Side-chain preferences of a minibinder against a stress-response A/B barrel protein

The starting design was a helical minibinder of 76 residues, modelled against a largely helical face of a stress-response A/B barrel domain-containing protein from Actinomycetes. All structures and outcomes here came from computational prediction, and none from experiment.

Target sequence: MSDAYRHVVLFRLHDGTDDATRDAAVAALASLHDLPGVLEWTVRVSDDTRKGVVVVENALFESEAAFRAFQAHPRHAEAGALLRETADWWVGDYPEPRGRDADEIT

Starting design: SEEERQALSAALLAAFRRNRAGLSRKARQAILALASAISQGRDPRGHMRALEKNASPEDVRQVRRLLVEVGVMRPQ

Computed backbone of the complex, before any changes:
Amino acid sequence: MSDAYRHVVLFRLHDGTDDATRDAAVAALASLHDLPGVLEWTVRVSDDTRKGVVVVENALFESEAAFRAFQAHPRHAEAGALLRETADWWVGDYPEPRGRDADEIT
Amino acid sequence: SEEERQALSAALLAAFRRNRAGLSRKARQAILALASAISQGRDPRGHMRALEKNASPEDVRQVRRLLVEVGVMRPQ
Repeated sequence: MSDAYRHVVLFRLHDGTDDATRDAAVAALASLHDLPGVLEWTVRVSDDTRKGVVVVENALFESEAAFRAFQAHPRHAEAGALLRETADWWVGDYPEPRGRDADEIT
Repeated sequence: SEEERQALSAALLAAFRRNRAGLSRKARQAILALASAISQGRDPRGHMRALEKNASPEDVRQVRRLLVEVGVMRPQ
């Protein structure tokens, strides 16, 4: 009914984070792909390292309400606790209109 | 079972929250990585081995104490 909702996070891992901790953080984020309301879920380590090690979370939810429910989920809280101890982050959250404009290009 | 894994992970998170101020950054990260591994059914022993390799003996002791407290490890 409503627009889908895009959630993008750039996690800049603290300097000196060891490989095991980085891998745990990536695995914790990746594990969230199957929570209710998730339409797209990717977690990737950025190739660009000029600002340190950056893990990119790019997610699409059925709606903003689905995103809000996702935020309240215990598994999100679990992953979030690890990331709060491991990284600084920046968030881009916005409604994403569904493919209406594609049909109008012809 | 998944229910048991979720209960153990939740207990470990609760123990983490009660003890956070007394833990080093490496100990905090290790406990939280272990909770995630447990909830996902991944083998936590790899994270313990990494902790033992990369962290101080005090950090290892503190993490082990919390794991015993919540029932992830048996008392020694």

The binder's second helix made most of the contacts, running from the target's His14 past Leu82 to Ser31. The first helix lay alongside and shared with it two target glutamates, Glu78 and Glu85, while His47 of the third helix rested on the target's Ala24.

The mutation F16R replaced a first-helix phenylalanine that lay against the target's Glu85. Predicted binding was reduced relative to the starting design. Arg16 formed a salt bridge with Glu85, but the binder's Leu13, Gln29 and His47 lost their packing on the target's Glu78, Thr21 and Ala24, respectively, which probably outweighed the new charge pair.

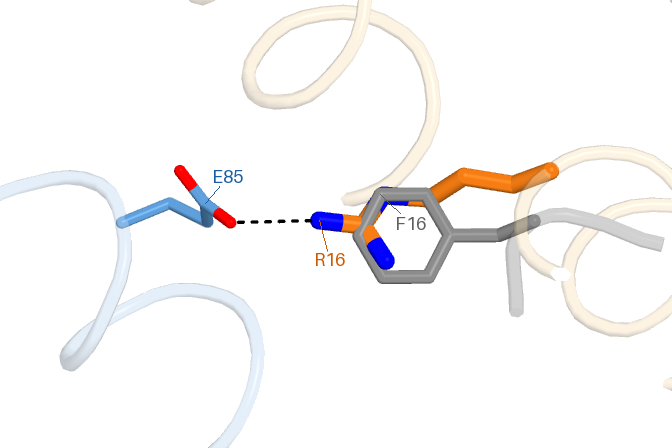
F16R beside Glu85, with the old side chain in gray, the new one in orange and the target's residues in blue. In every panel, a dashed line is a polar contact in that particular model; the discussion ignores those that don't recur across predictions.

In the second helix, S36E altered a serine that only grazed the target's Ala28 and Glu78. Predicted affinity was far lower. The mutant could not be placed reliably, perhaps because a longer, negative side chain crowded the surface and repelled Glu78.

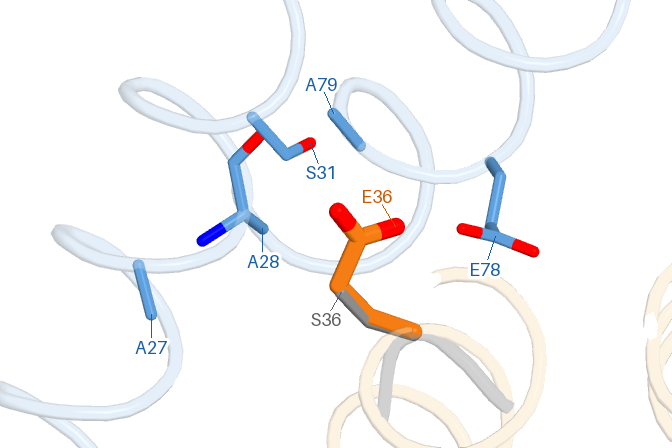
S36E laid onto the earlier design's pose, near the target's Ala28, Ser31 and Glu78.

L32M changed the second-helix leucine seated on the target's Ala81, Leu82 and Glu85. It greatly reduced predicted binding, and no dependable pose emerged. Since methionine is also hydrophobic, leucine's branched shape seemed to matter.

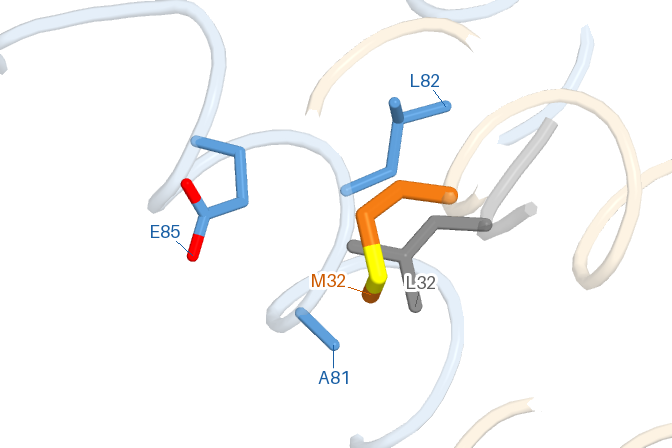
L32M with the target's Ala81, Leu82 and Glu85.

L32A trimmed the same leucine to a methyl group. This mutant had lower predicted affinity. Ala32 reached only the target's Leu82, and although the binder's Ala33 now also leaned on that residue, it apparently could not replace the lost packing.

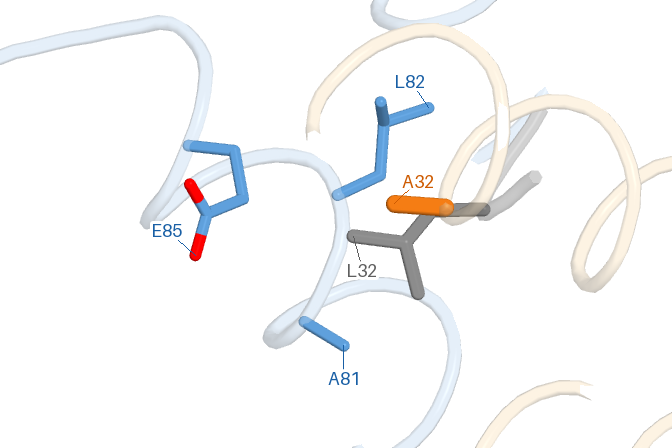
L32A beside the target's Ala81, Leu82 and Glu85.

With L32P, proline took the leucine's place over that patch. Predicted binding was sharply reduced. The complex had no trustworthy arrangement, plausibly because proline both removed the leucine's packing and interrupted the helix's backbone hydrogen bonds.

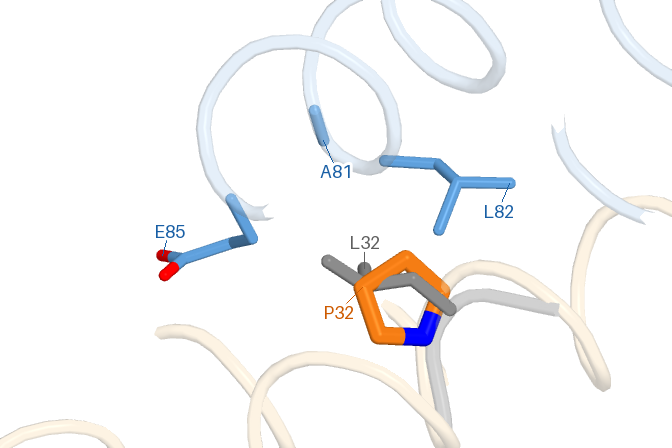
L32P overlaid on the earlier design's pose, with the target's Ala81, Leu82 and Glu85.

R20F exchanged a first-helix arginine that formed a salt bridge with the target's Glu85. The result was a much lower predicted affinity. The binder's placement became uncertain, suggesting that the charge pair, which phenylalanine cannot make, had helped to anchor it.

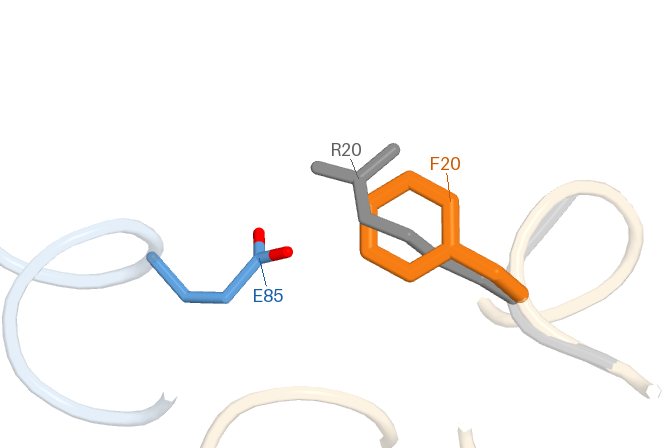
R20F laid onto the earlier design's pose, beside the target's Glu85.

S36A removed the hydroxyl from the serine skimming the target's Ala28 and Glu78. Predicted binding was reduced. Ala36 brushed the same residues, so the contacts did not explain the loss.

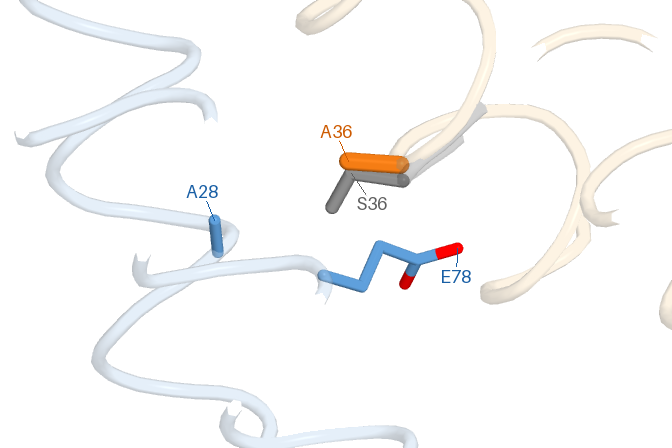
S36A near the target's Ala28 and Glu78.

A33G took the methyl group from a second-helix alanine in faint contact with the target's Ala24 and Leu82. Predicted affinity came out lower. The contacts were unchanged, but glycine's flexibility may have made the helix less stable.

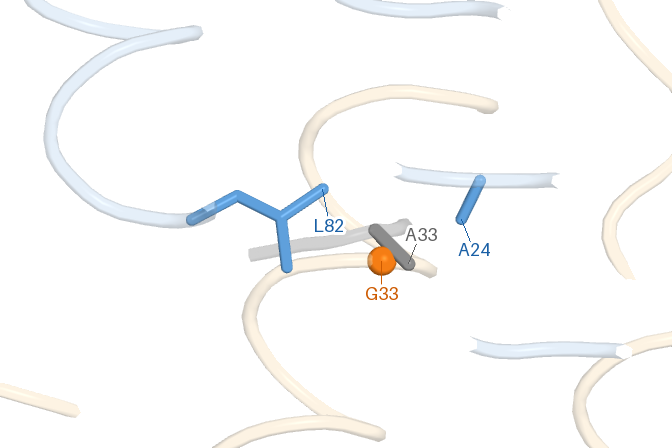
A33G with the target's Ala24 and Leu82.

Q29R replaced a second-helix glutamine that lay against the target's Thr21 and Glu85 and hydrogen-bonded to the Glu85 backbone. Predicted binding was greatly reduced. No credible pose remained, possibly because the longer, charged arginine could not reproduce the amide's bonding geometry.

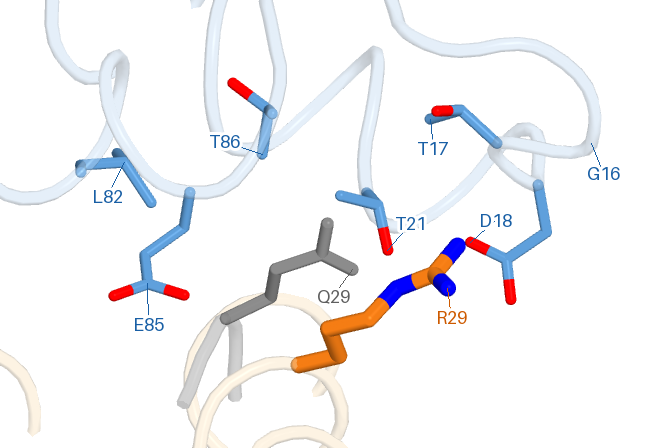
Q29R among the target's Asp18, Thr21, Glu85 and Thr86.

S36R put arginine where serine had lightly met the target's Ala28 and Glu78. Predicted affinity was far lower, and the binding mode was unresolved. As large side chains of either charge had fared badly here, limited room was the likelier cause.

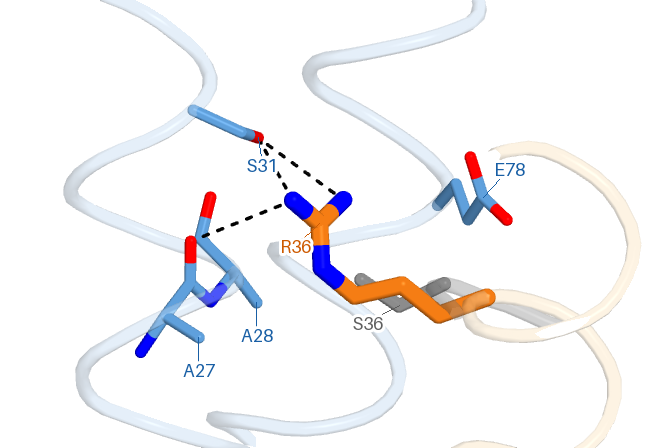
S36R beside the target's Ala28, Ser31 and Glu78.

Q29M substituted methionine for the glutamine bonded to the target's Glu85 backbone. The mutation severely reduced predicted binding and left the binder without a reliable position. Methionine is close to glutamine in size but lacks its amide, which pointed to the importance of the hydrogen bond.

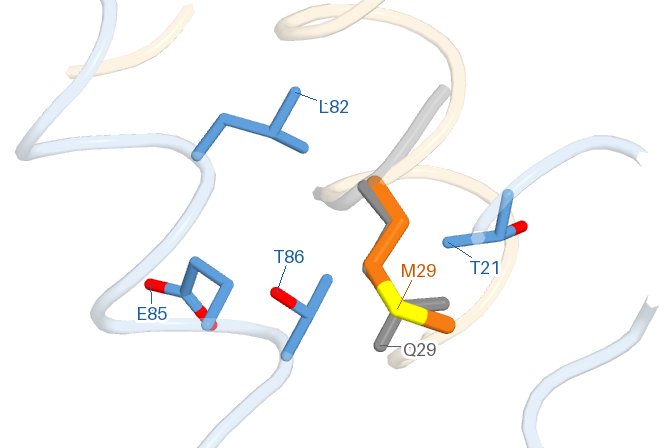
Q29M with the target's Thr21, Leu82, Glu85 and Thr86.

Near the end of the second helix, Q40I changed a glutamine resting on the target's Ser31. Predicted binding was greatly improved. Ile40 kept that contact and added the target's Ala27, which the binder's Arg42 now also met, while His47 left the target's Ala24. A branched hydrocarbon probably covered these small residues better than a flexible polar chain. The Q40I mutant became the best design so far and the basis for comparison.

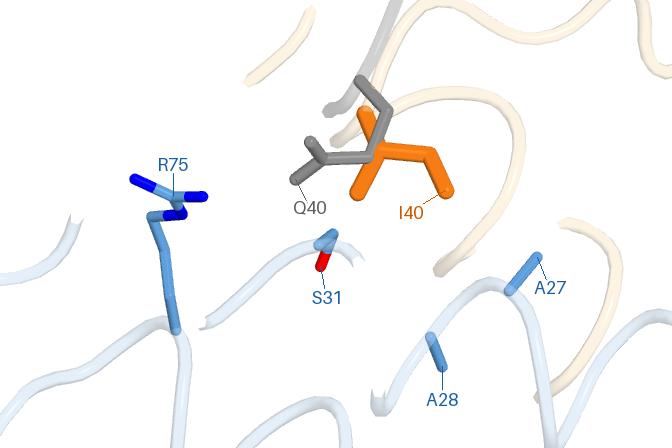
Q40I beside the target's Ala27, Ala28 and Ser31.

On that background, Q29Y placed tyrosine where glutamine had bonded to the target's Glu85 backbone. Predicted affinity was much lower. Tyr29 lay against the target's Thr21, Glu85 and Thr86 and hydrogen-bonded to His14, and the binder's Arg25 gained a bond to the target's Asp15 backbone. These additions apparently could not offset losing the Glu85 backbone bond, along with the packing of binder Arg28 on Glu85 and of binder His47 on the target's Ala20.

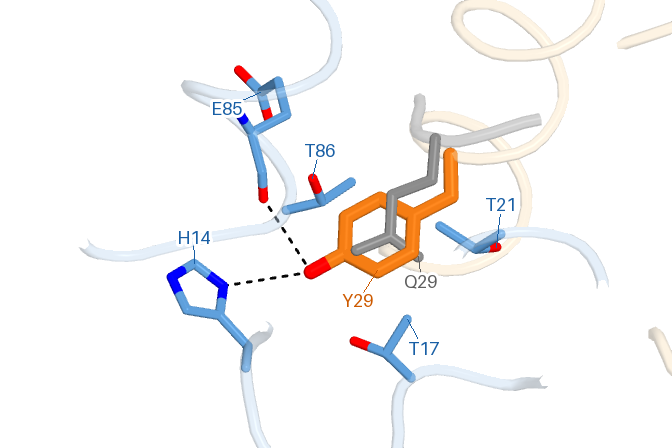
Q29Y among the target's His14, Thr21, Glu85 and Thr86.

Q29L set leucine in place of the same glutamine, beside the target's Thr21 and Glu85. Predicted binding was strongly reduced. Leu29 touched both residues and Thr86, and the binder's Arg25 bonded to the target's Thr17, while binder His47 parted from target Ala20. Once more, extra packing seemed a poor substitute for the backbone hydrogen bond.

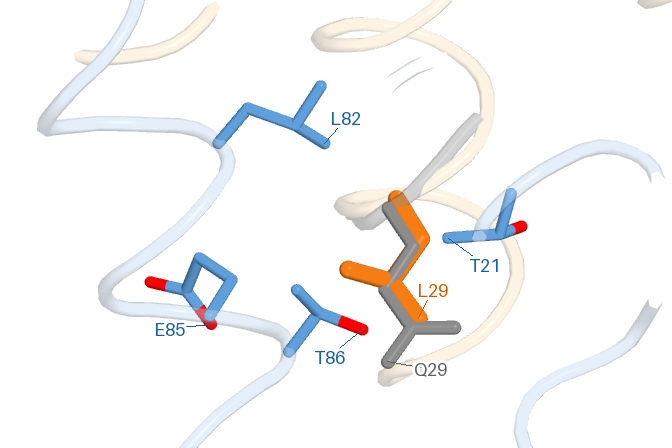
Q29L with the target's Thr21, Leu82, Glu85 and Thr86.

I40K exchanged the isoleucine covering the target's Ala27 and Ser31 for lysine. The mutant's predicted affinity was far lower, and its pose could not be assigned with confidence. A flexible, charged chain presumably suited this small, uncharged patch poorly.

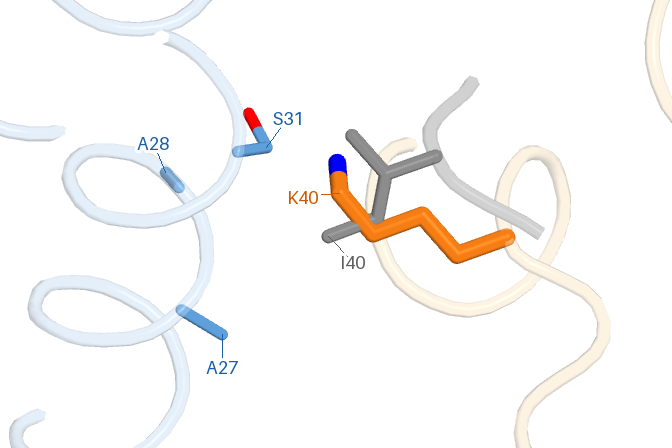
I40K near the target's Ala27, Ala28 and Ser31.

In the first helix, S9R replaced a serine hydrogen-bonded to the target's Glu78. Predicted binding was reduced. Arg9 lay along Glu78 and formed a salt bridge with it, but the binder's Ser39 lost its hydrogen bond to that glutamate, and Phe16 came away from the target's Glu85. Accommodating the long side chain may have disturbed more than it added.

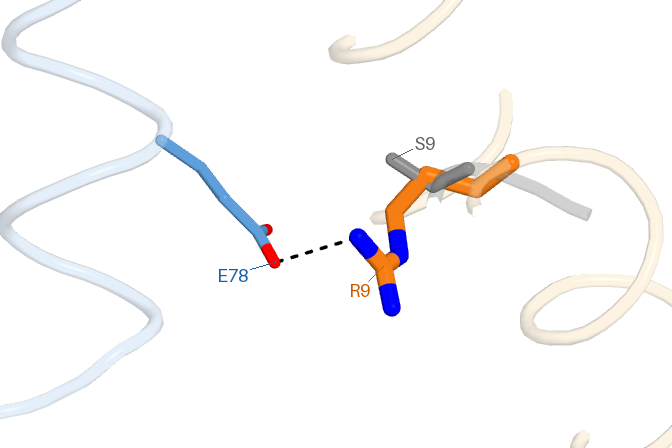
S9R beside the target's Glu78.

A37L enlarged a second-helix alanine that had no consistent contact with the target. Predicted affinity was higher. Leu37 reached the target's Ala24, and this hydrophobic contact probably outweighed the loss of packing by the binder's Gln29 and Arg42 on the target's Thr21 and Ala27, respectively. A37L joined Q40I in the best design so far.

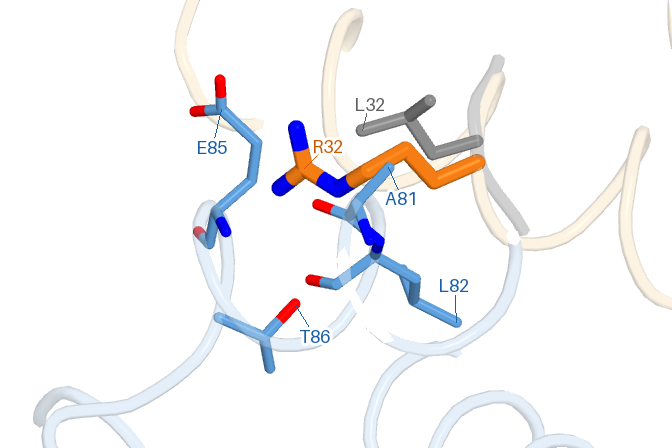
L32R laid onto the earlier design's pose, with the target's Ala81, Leu82, Glu85 and Thr86.



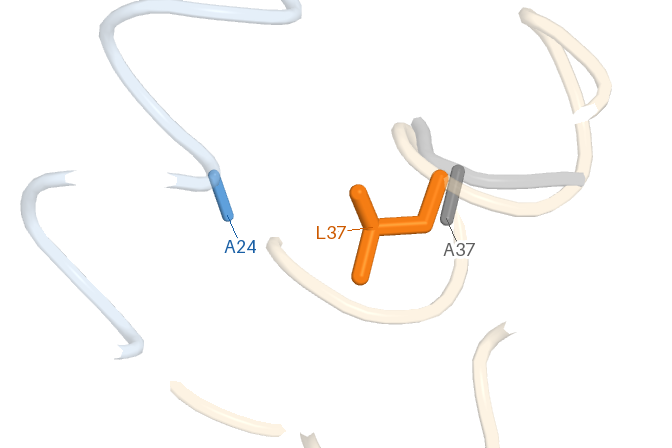
A37L beside the target's Ala24.

Just before A37L, the mutation L32R had been made in the design carrying only Q40I, replacing the leucine on the target's Ala81, Leu82 and Glu85. It greatly reduced predicted binding and was not kept. No reliable pose was found, probably because a long, charged side chain fitted the largely nonpolar patch badly.

In the design carrying Q40I and A37L, L13F changed a first-helix leucine that lay against the target's Glu78. Predicted binding improved, and the mutation was kept. Phe13 also rested on Glu78, while the binder's Ser9 lost its hydrogen bond there, and binder Lys26 traded a salt bridge with the target's Asp18 for a bond to the Gly16 backbone. The broader ring may have covered the glutamate's carbon chain better, although the contacts alone did not establish this.

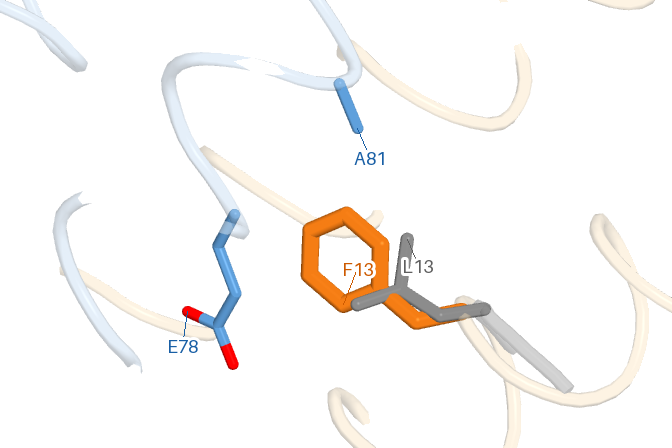
L13F with the target's Glu78 and Ala81.

The best design overall combined L13F, A37L and Q40I. Its interface was modelled with confidence, and its predicted affinity was far higher than that of the starting design.

Final design: SEEERQALSAALFAAFRRNRAGLSRKARQAILALASLISIGRDPRGHMRALEKNASPEDVRQVRRLLVEVGVMRPQ

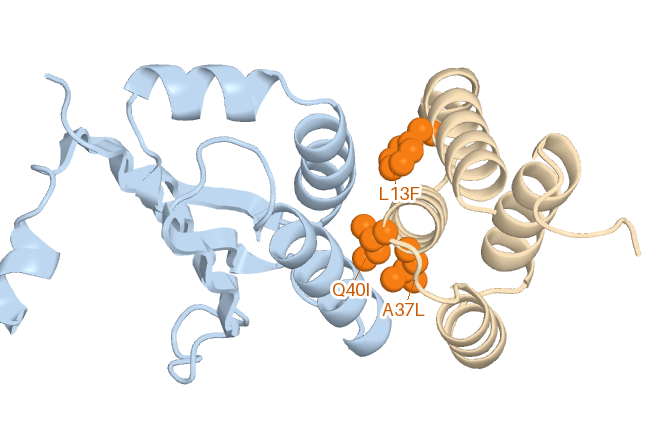
The final complex, with the target in pale blue, the binder in pale orange and the side chains that differ from the start as orange spheres.

The predictions favored a hydrophobic stripe along the binder's second helix: Leu32 on the target's Ala81, Leu82 and Glu85, Leu37 on Ala24, and Ile40 on Ala27 and Ser31. The target's Glu85 was best met by mixed chemistry, with salt bridges from the binder's Arg20 and Arg28, packing from Phe16, and a hydrogen bond from Gln29 to its backbone. The target's Glu78 took an aromatic ring at binder position 13 and a hydrogen bond from Ser39. On the binder, the predictions also favored keeping serine at 36 and alanine at 33. They disfavored every replacement tried for Gln29 or Leu32, large charged residues at 36, lysine at 40, and arginine at 9 or 16, where a new salt bridge came at the expense of existing contacts.